# Editing a minibinder against MsrA

The target is peptide methionine sulfoxide reductase MsrA.

Target sequence: MANLQVATLAGGCFWCIESAFNTVEGVVKALSGYAGGEKNDPTYEEVCSGNTGHAEVVQVTFDADIISYREILEIFFALHDPTQLNRQGNDIGTQYRSEVFYHDEAQKAEALAIIDEIVNEEIWPNPMVTKVTEINNYYEAETYHQDYFKNNPQNQYCSMVVAPKLAKFKKTFASRLRKD

Starting binder sequence: MSEEEEKVRKLMLEILEEAEEEGLEVVVTVTSDDDDGDNIRLTLSIPALGVRFHFRRDKKTKEWRFIIFQLD

This is the structural model for those sequences.
């Protein structure tokens, strides 16, 4: 019987993070969404304004007997630069911030511990800016955005930004990817 | 061997086997954070993939653990 848990993670454009997690063994699904803002039922266009307080997030449902929450966070921190305040690369705005939305106290403790370890080990040369916040005001993104990279590989952003990241990720984790 | 050290051993073997299959160089860096040499940081880097895997040997327990990996 599966031991399903949920992680909600913000690290820039949700297409990139969604695509990577959907290739990982033990991940049941990864869905693009919005979280942390005050706007109810936001649209993609409203969140892109940068004025809703929402971050773009990926909500990852995973089998904790196959992949741990710590391992989910390891992948998350490998997929983005957690030292870029309110942006990720060329995507500028609070909706592209680095944030872990925890679902319980165990997740909060794990998130704080991995961040502290990254700082103590000087993994990044700049200060960590990742927020650790209780999950709030989560909404799934429009159906159009789910599996966007899979369905739109020729889109310029997908081909120039998402595809290279996903390719590097797949080469790093070849033995741990889904076989289908 | 502890459960954590077995996971570290398995991860290291996977990294080395993948690099060998692809004919890729693995660069090993070892540093110590204290004068006694008991608190060791080990980093496995595969420059062709732009990836680094960071490991720590704990000063008190003498056990290896995986810290995190990076994609450059």
């Amino acid at each position: 019987m599966a031991n399903l848990q949920v992680a909600t993670l913000a690290g820039g454009c949700f297409w990139c993070i969604e695509s990577a997690f959907n290739t990982v063994e033990g991940v049941v699904k990864a869905l693009s969404g919005y979280a942390g803002g005050e706007k109810n039922d936001p649209t993609y266009e409203e969140v892109c304004s940068g004025n809703t307080g929402h971050a773009e997030v990926v909500q990852v449902t995973f089998d904790a007997d196959i992949i741990s929450y710590r391992e989910i966070l390891e992948i998350f921190f490998a997929l983005h630069d957690p030292t870029q305040l309110n942006r990720q690369g060329n995507d500028i705005g609070t909706q592209y911030r680095s944030e872990v939305f925890y679902h319980d106290e165990a997740q909060k403790a794990e998130a704080l511990a991995i961040i502290d370890e990254i700082v103590n080990e000087e993994i990044w040369p700049n200060p960590m800016v990742t927020k650790v916040t209780e999950i709030n005001n989560y909404y799934e993104a429009e159906t159009y955005h789910q599996d966007y990279f899979k369905n739109n590989p020729q889109n310029q952003y997908c081909s120039m930004v998402v595809a290279p990241k996903l390719a590097k990720f797949k080469k790093t984790f070849a033995s741990r990817l889904r076989k289908d | 061997m502890s459960e954590e050290e077995e996971k570290v051993r398995k991860l290291m073997l996977e990294i080395l086997e993948e690099a060998e299959e692809e004919g890729l160089e693995v660069v090993v860096t070892v540093t110590s954070d204290d004068d006694d040499g008991d608190n060791i940081r080990l980093t496995l880097s595969i420059p062709a993939l732009g990836v680094r895997f960071h490991f720590r040997r704990d000063k008190k327990t003498k056990e290896w653990r995986f810290i995190i990996f990076q994609l450059d």

All structures and binding outcomes here are computed predictions, not measurements.

## The end of strand 4

Step 1 is F69S, and binding under this edit is predicted to be preserved. Binder F69, on strand 4, lies against the helical target residues E74, I75, A78, T172 and F173. Serine only grazes A78, T172 and F173. The contacts do not explain why losing the ring costs so little. The starting design remains the template, the best design so far and the base for the next edit.

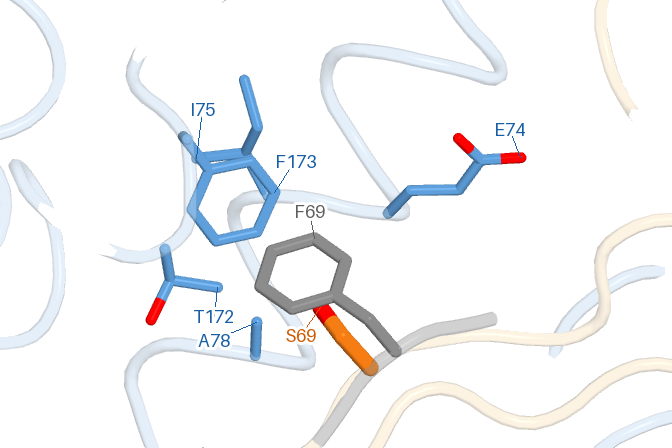
F69S near target E74, I75, A78, T172 and F173, with the old side chain gray, the new one orange and target residues blue. These views use one predicted model apiece and draw its polar contacts as dashes; a bond that most other predictions lack is treated as absent in the text.

Step 2, F69W, leaves the design a weaker binder in the prediction. Tryptophan keeps target I75, A78, T172 and F173 and reaches F169, but loses E74. Elsewhere, binder R56 settles against target E121. The larger ring may fit this mostly nonpolar patch awkwardly, and the edit is dropped.

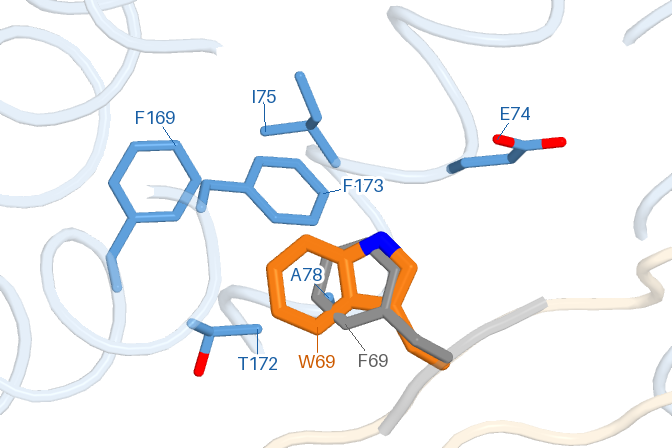
F69W with target E74, I75, A78, F169, T172 and F173.

In step 3, the F69L variant is expected to be less able to bind the target. Leucine touches target A78, T172 and F173 but gives up E74 and I75. Serine makes even less contact and is tolerated, so lost surface alone cannot account for this, and the cause is unclear. F69 stays.

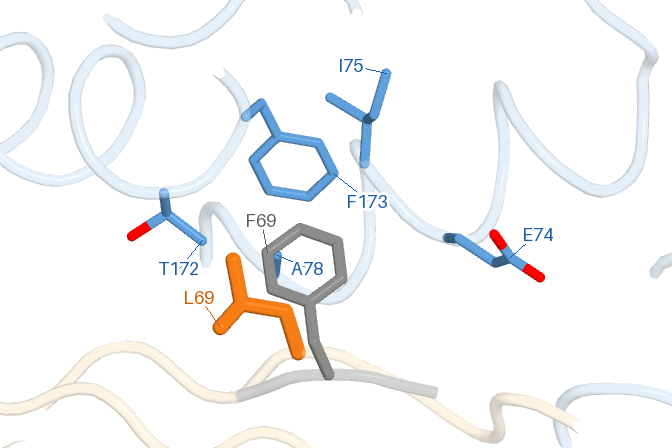
F69L with target E74, I75, A78, T172 and F173.

Step 4 is D72E. If it goes ahead, the template is predicted to be matched as a binder. D72, the binder's last residue, just brushes target K168, while glutamate at this position hydrogen-bonds to K168 through its backbone. That bond needs no particular side chain and may add little at a flexible chain end. The template is unchanged.

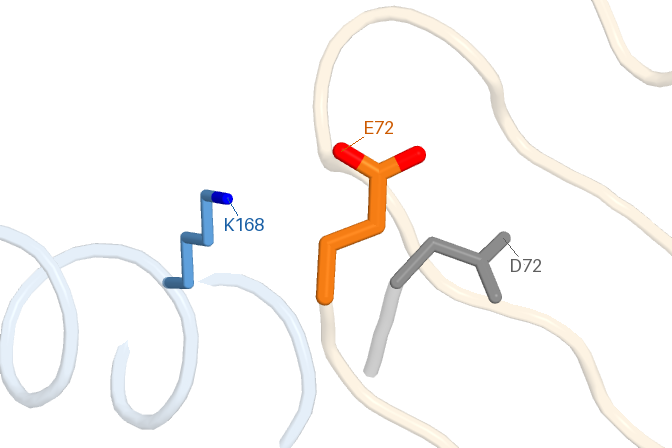
D72E with target K168.

## Charged positions on strand 2 and helix 1

Binding under R41K, step 5, is predicted to hold steady. Binder R41, on strand 2, forms a salt bridge with target E121 and a hydrogen bond to its backbone. Lysine keeps the hydrogen bond and the positive charge but loses the bridge. That bridge seems dispensable, perhaps because binder R56 also pairs with E121. R41 is retained.

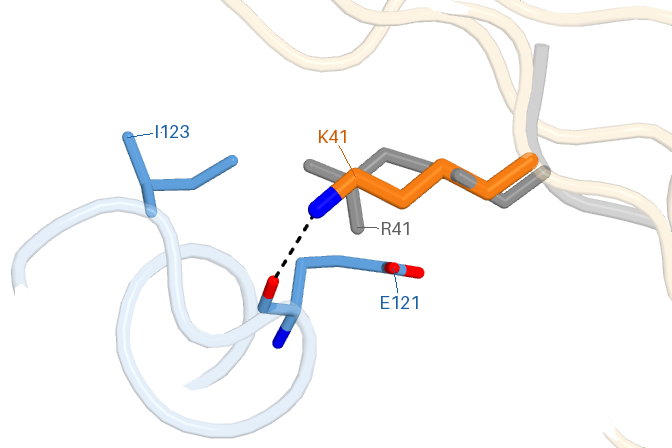
R41K with target E121 and I123.

Step 6, K7R, makes the design a stronger predicted binder. K7, on the binder's helix 1, has no lasting contact with the target. Arginine rests against target E71 and forms salt bridges with both E71 and E74, while binder I67 gains contact with target I123. Arginine's broad guanidinium group can span neighboring carboxylates, which probably outweighs its closeness to the positive target residues R70 and R176. The K7R design becomes the template.

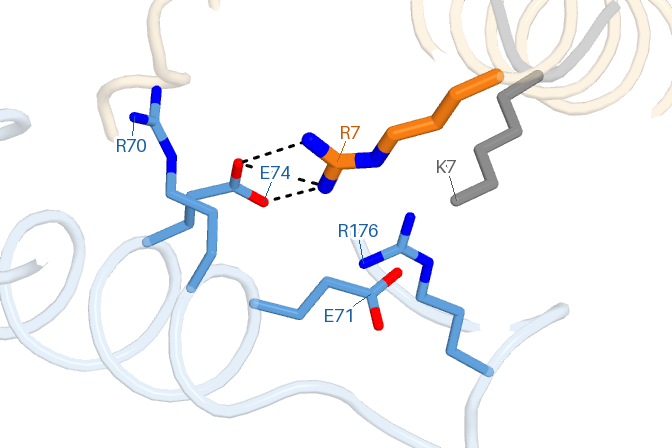
K7R with target R70, E71, E74 and R176.

## Along strand 4

In step 7, the I67M variant is predicted to be far less able to bind. Binder I67 makes a backbone hydrogen bond to target R70, and its side chain lies against target E121 and I123. With methionine, no reliable bound arrangement emerges, so there are no new contacts to interpret. Isoleucine's branch near the backbone favors strand geometry and may steady this segment in a way a flexible chain cannot. I67 stays.

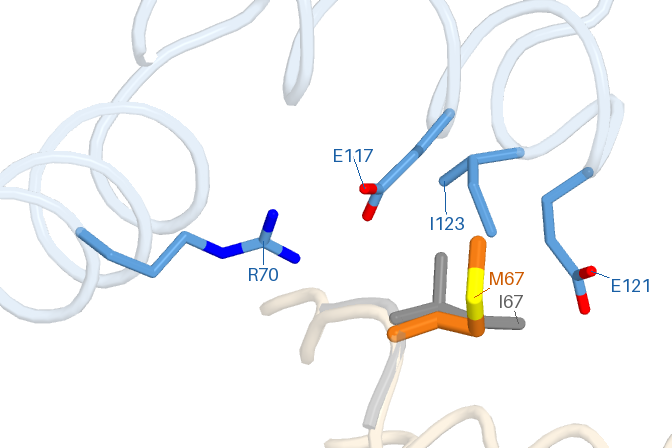
I67M with target R70, E117, E121 and I123.

Step 8 is I68F. If it goes ahead, the template is expected to be much the better binder. Binder I68 sits in a hydrophobic patch formed by target F77, I118 and I123. With phenylalanine, the binder can no longer be placed on the target with confidence. The ring is nonpolar too, so its size or shape is the likely problem. The edit is discarded.

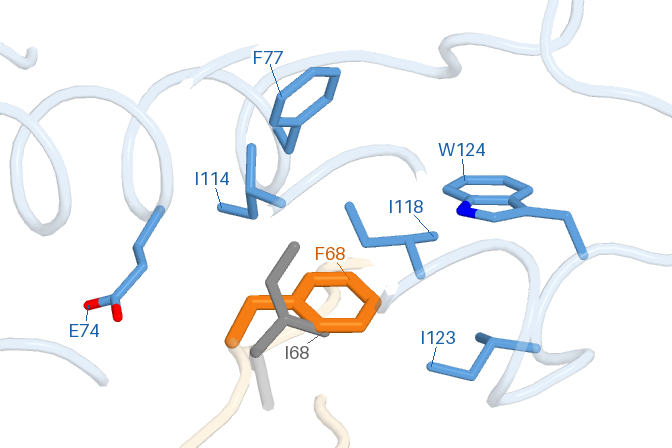
I68F with target E74, F77, I114, I118, I123 and W124.

Predicted binding under L71H, step 9, is severely impaired. Binder L71, near the end of strand 4, nestles against target A78, K168, F169 and T172. The histidine variant yields no trustworthy complex. A polar, rigid imidazole plausibly makes a poor substitute for leucine on this largely nonpolar surface, and L71 is kept.

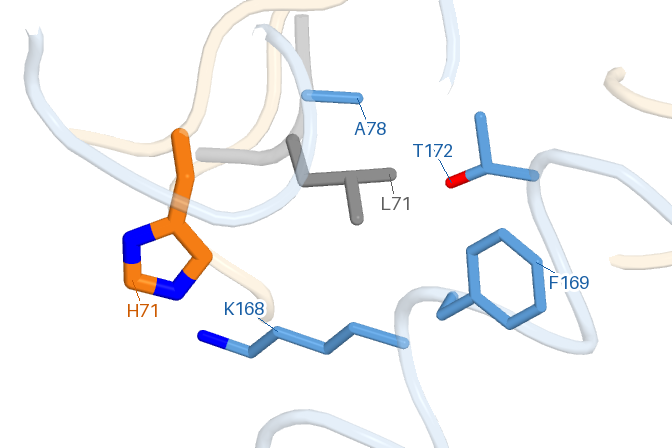
L71H with target A78, K168, F169 and T172.

Step 10, R65D, leaves a binder that is computed to be weaker. Binder R65 forms salt bridges with target E117 and E121, whereas aspartate finds no stable partner. Binder R41 also loses its hydrogen bond to the target E121 backbone, and binder I67 leaves target I123, though binder Q70 gains target W124. A short, negative side chain probably suits this acidic stretch poorly. R65 stays.

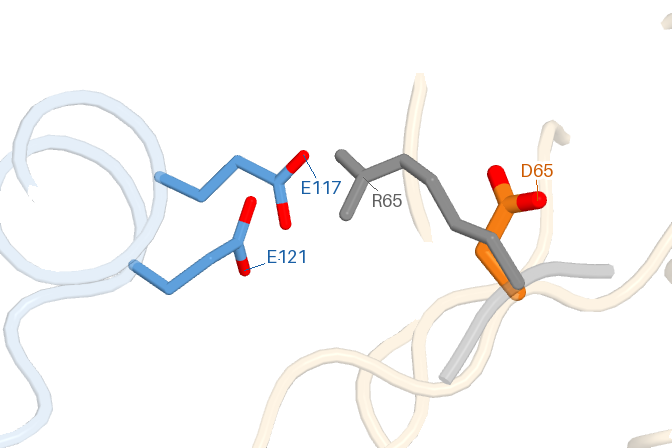
R65D with target E117 and E121.

In step 11, the Q70Y variant is expected to bind much less well. Binder Q70 touches target I123 and hydrogen-bonds to its backbone. Tyrosine lies against target I123 and W124 but loses that bond. The neighbors rearrange: binder R41 gives up its bonds to target E121, binder R41 and R56 bond to the target N120 backbone, binder H54 bonds to E121, and binder I67 leaves I123. The new aromatic contact apparently does not make up for the lost bond and shifted network, so Q70 remains.

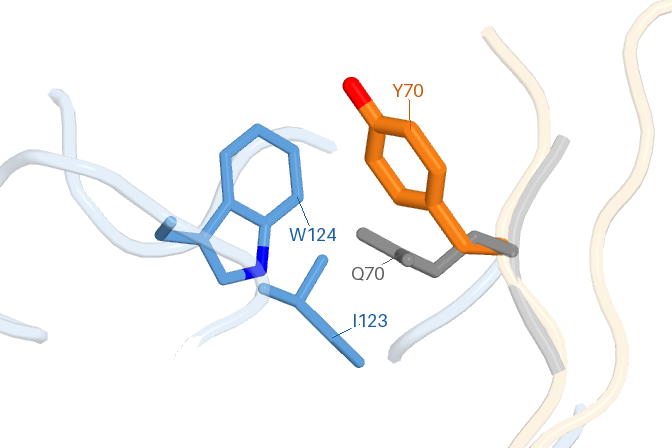
Q70Y with target I123 and W124.

Step 12 is I67R. If it goes ahead, the template is predicted to be the better binder by a wide margin. Binder I67 supplies the backbone bond to target R70 and contact with target E121 and I123. Arginine could in principle pair with E121, yet no dependable docking results. As with methionine, a long, flexible chain may be unable to do the job of compact isoleucine. The template is unchanged.

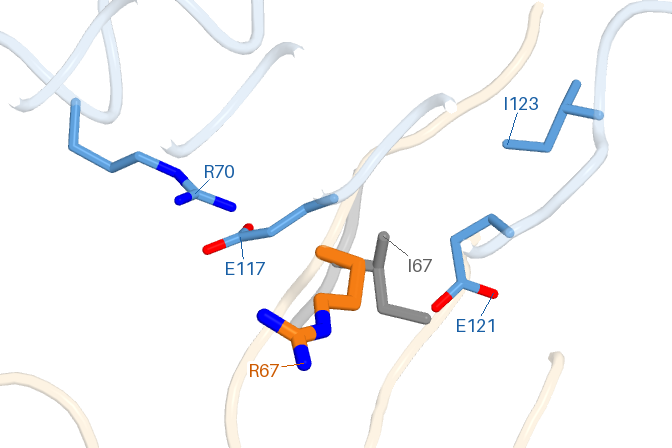
I67R with target R70, E117, E121 and I123.

## Helix 1 and the middle of strand 4

Binding under E18N, step 13, is predicted to improve. E18, on the binder's helix 1, makes no consistent target contact. Asparagine lightly touches target K171, T172, A174 and S175, where a helix gives way to a loop. Such faint contacts explain little by themselves. The end of a helix exposes backbone carbonyls, however, and a neutral amide may sit beside them more comfortably than a carboxylate. The template now carries K7R/E18N.

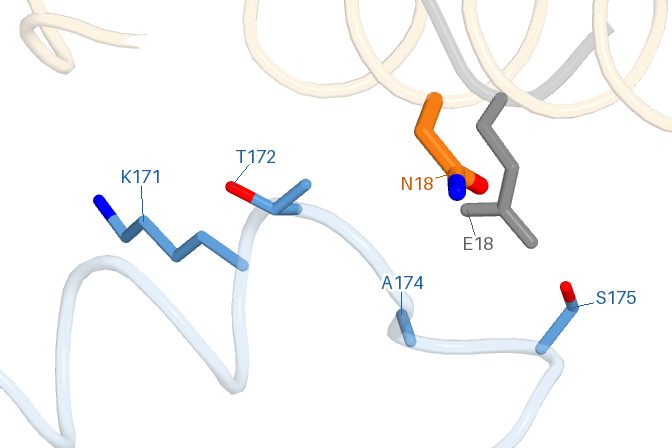
E18N with target K171, T172, A174 and S175.

Step 14, F66W, leaves the design a far weaker binder in the model. Binder F66, on strand 4, rests against target E74. Tryptophan keeps that contact and adds a hydrogen bond to E74, but binder R7 loses its salt bridge to target E71. Binder R41 trades its bonds with target E121 for a salt bridge to target E122, and binder R56 moves against E121 and bonds to its backbone. The larger ring seems to shift the interface at a cost the new bond cannot repay. F66 stays.

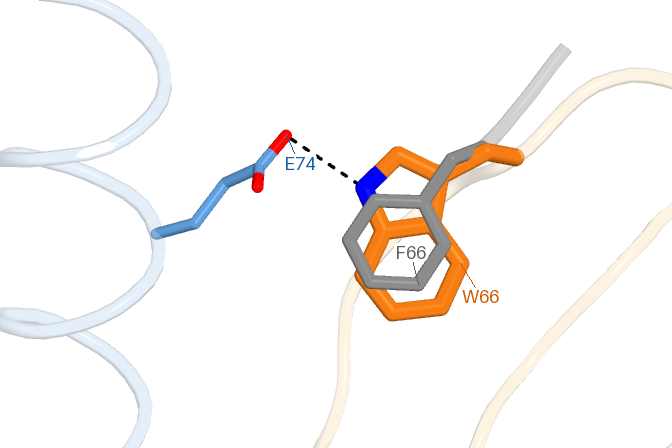
F66W with target E74.

In step 15, the I68V variant is predicted to be just as able to bind. Valine keeps isoleucine's contacts with target I118 and I123 and exchanges target F77 for I114. Binder F69 gains target E74, while binder R7 comes near the like-charged target R70. Together with the phenylalanine result, this suggests the patch accepts compact, branched side chains but not a large ring. With no clear gain, the template keeps I68.

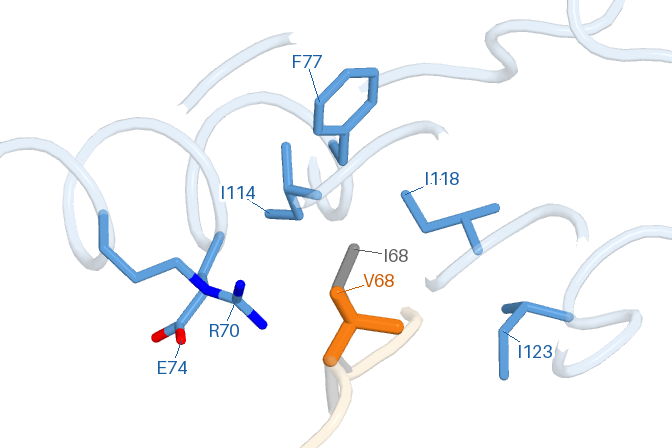
I68V with target R70, E74, F77, I114, I118 and I123.

## Around target K171 and E74

Step 16 is E22Q. If it goes ahead, the template is predicted to be outperformed. E22, one turn from N18 on the binder's helix 1, only skims target K171. Glutamine hydrogen-bonds to the K171 backbone, and binder N18 now bonds to the backbone of both K171 and T172. Binder E14 loses a hydrogen bond to target S175, and binder F69 exchanges target T172 for E74. An amide can donate a hydrogen bond to a carbonyl where a charged glutamate cannot, which likely explains the gain. The template becomes K7R/E18N/E22Q.

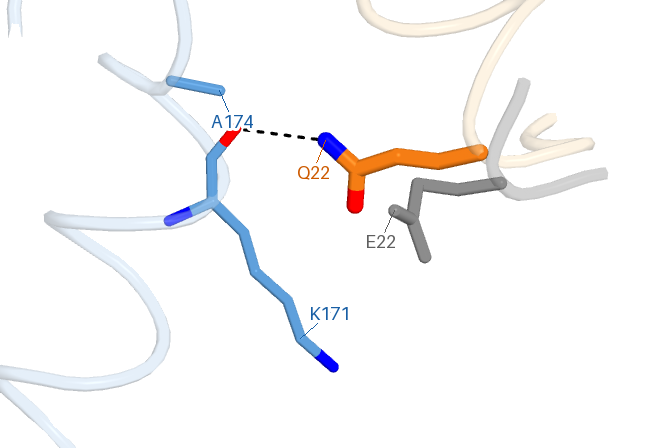
E22Q with target K171 and A174.

Binding under L49W, step 17, is predicted to be impaired. L49, in a binder loop, leans on target K171, and tryptophan does the same. The differences lie elsewhere: binder N18 loses its bonds to the target K171 and T172 backbone, binder E14 swaps a salt bridge with target R176 for a hydrogen bond to S175, and binder F69 regains T172. The bulky indole may nudge helix 1 away from its backbone partners. L49 is kept.

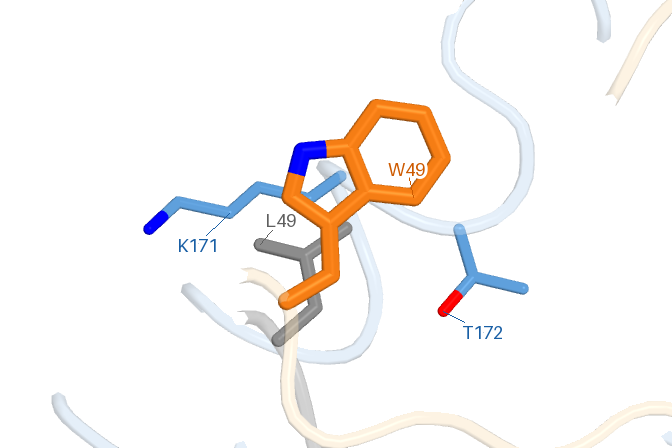
L49W with target K171 and T172.

Step 18, F66A, leaves a much weaker predicted binder. Alanine gives up the ring's contact with target E74 and makes only a backbone hydrogen bond to target R70. Binder N18 loses its bond to target T172, and binder E14 its salt bridge to target R176. Binder R7 gains contact with target E71, but like charges also draw together: binder R7 with target R176, and binder E4 with target E74. Since both larger and smaller residues fare badly, phenylalanine may be the size that keeps the interface aligned. The edit is dropped.

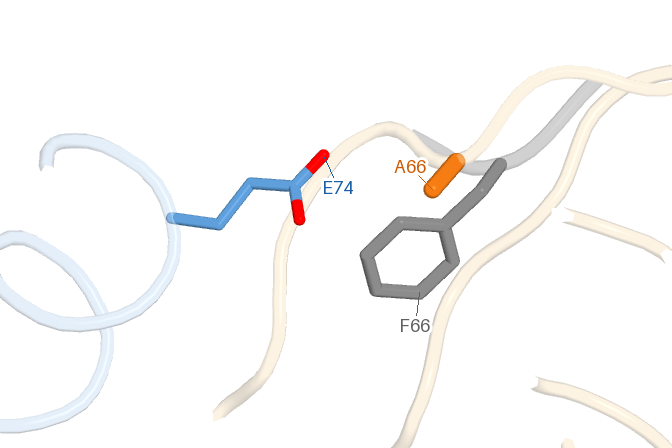
F66A with target E74.

## What the target wants from a binder

The best design carries K7R/E18N/E22Q, all on helix 1. It is predicted to bind far better than the starting design, and its interface is modelled with confidence.

Final binder sequence: MSEEEERVRKLMLEILENAEEQGLEVVVTVTSDDDDGDNIRLTLSIPALGVRFHFRRDKKTKEWRFIIFQLD

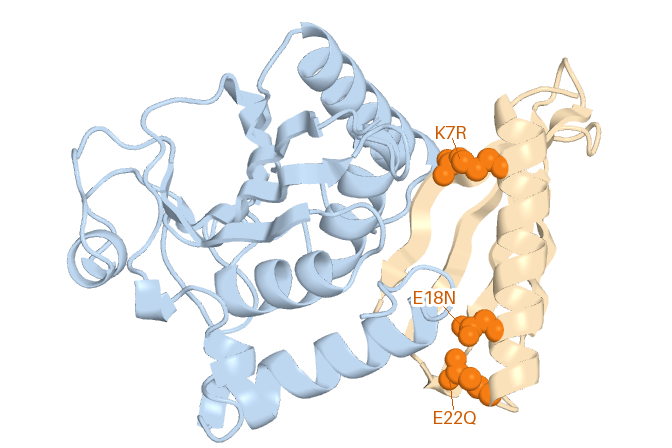
The final complex, with the target pale blue, the binder pale orange and the side chains that differ from the start as orange spheres.

The predictions favor keeping the binder's strand 4 as the core of the interface. They prefer phenylalanine at 66 against target E74, isoleucine at 67 by target E121 and I123, and isoleucine or valine at 68 against target I118 and I123. Glutamine at 70 bonds to the target I123 backbone, and leucine at 71 covers target K168 and F169. Position 69 is less clear: serine matches phenylalanine, while leucine and tryptophan fall short.

Around this core, they favor positive binder side chains facing the target's glutamates: arginine at 7 by E74, arginine at 65 by E117 and E121, and arginine or lysine at 41 by E121. Beside the exposed backbone of target K171 and T172, they favor neutral amides over glutamate, with asparagine at 18 and glutamine at 22. Binder position 72 accepts either acidic residue.

The predictions argue against larger aromatic rings at binder positions 49, 66, 68, 69 and 70, even when these add contacts. They also disfavor alanine at 66, long flexible chains at 67, histidine at 71 and a negative charge at 65.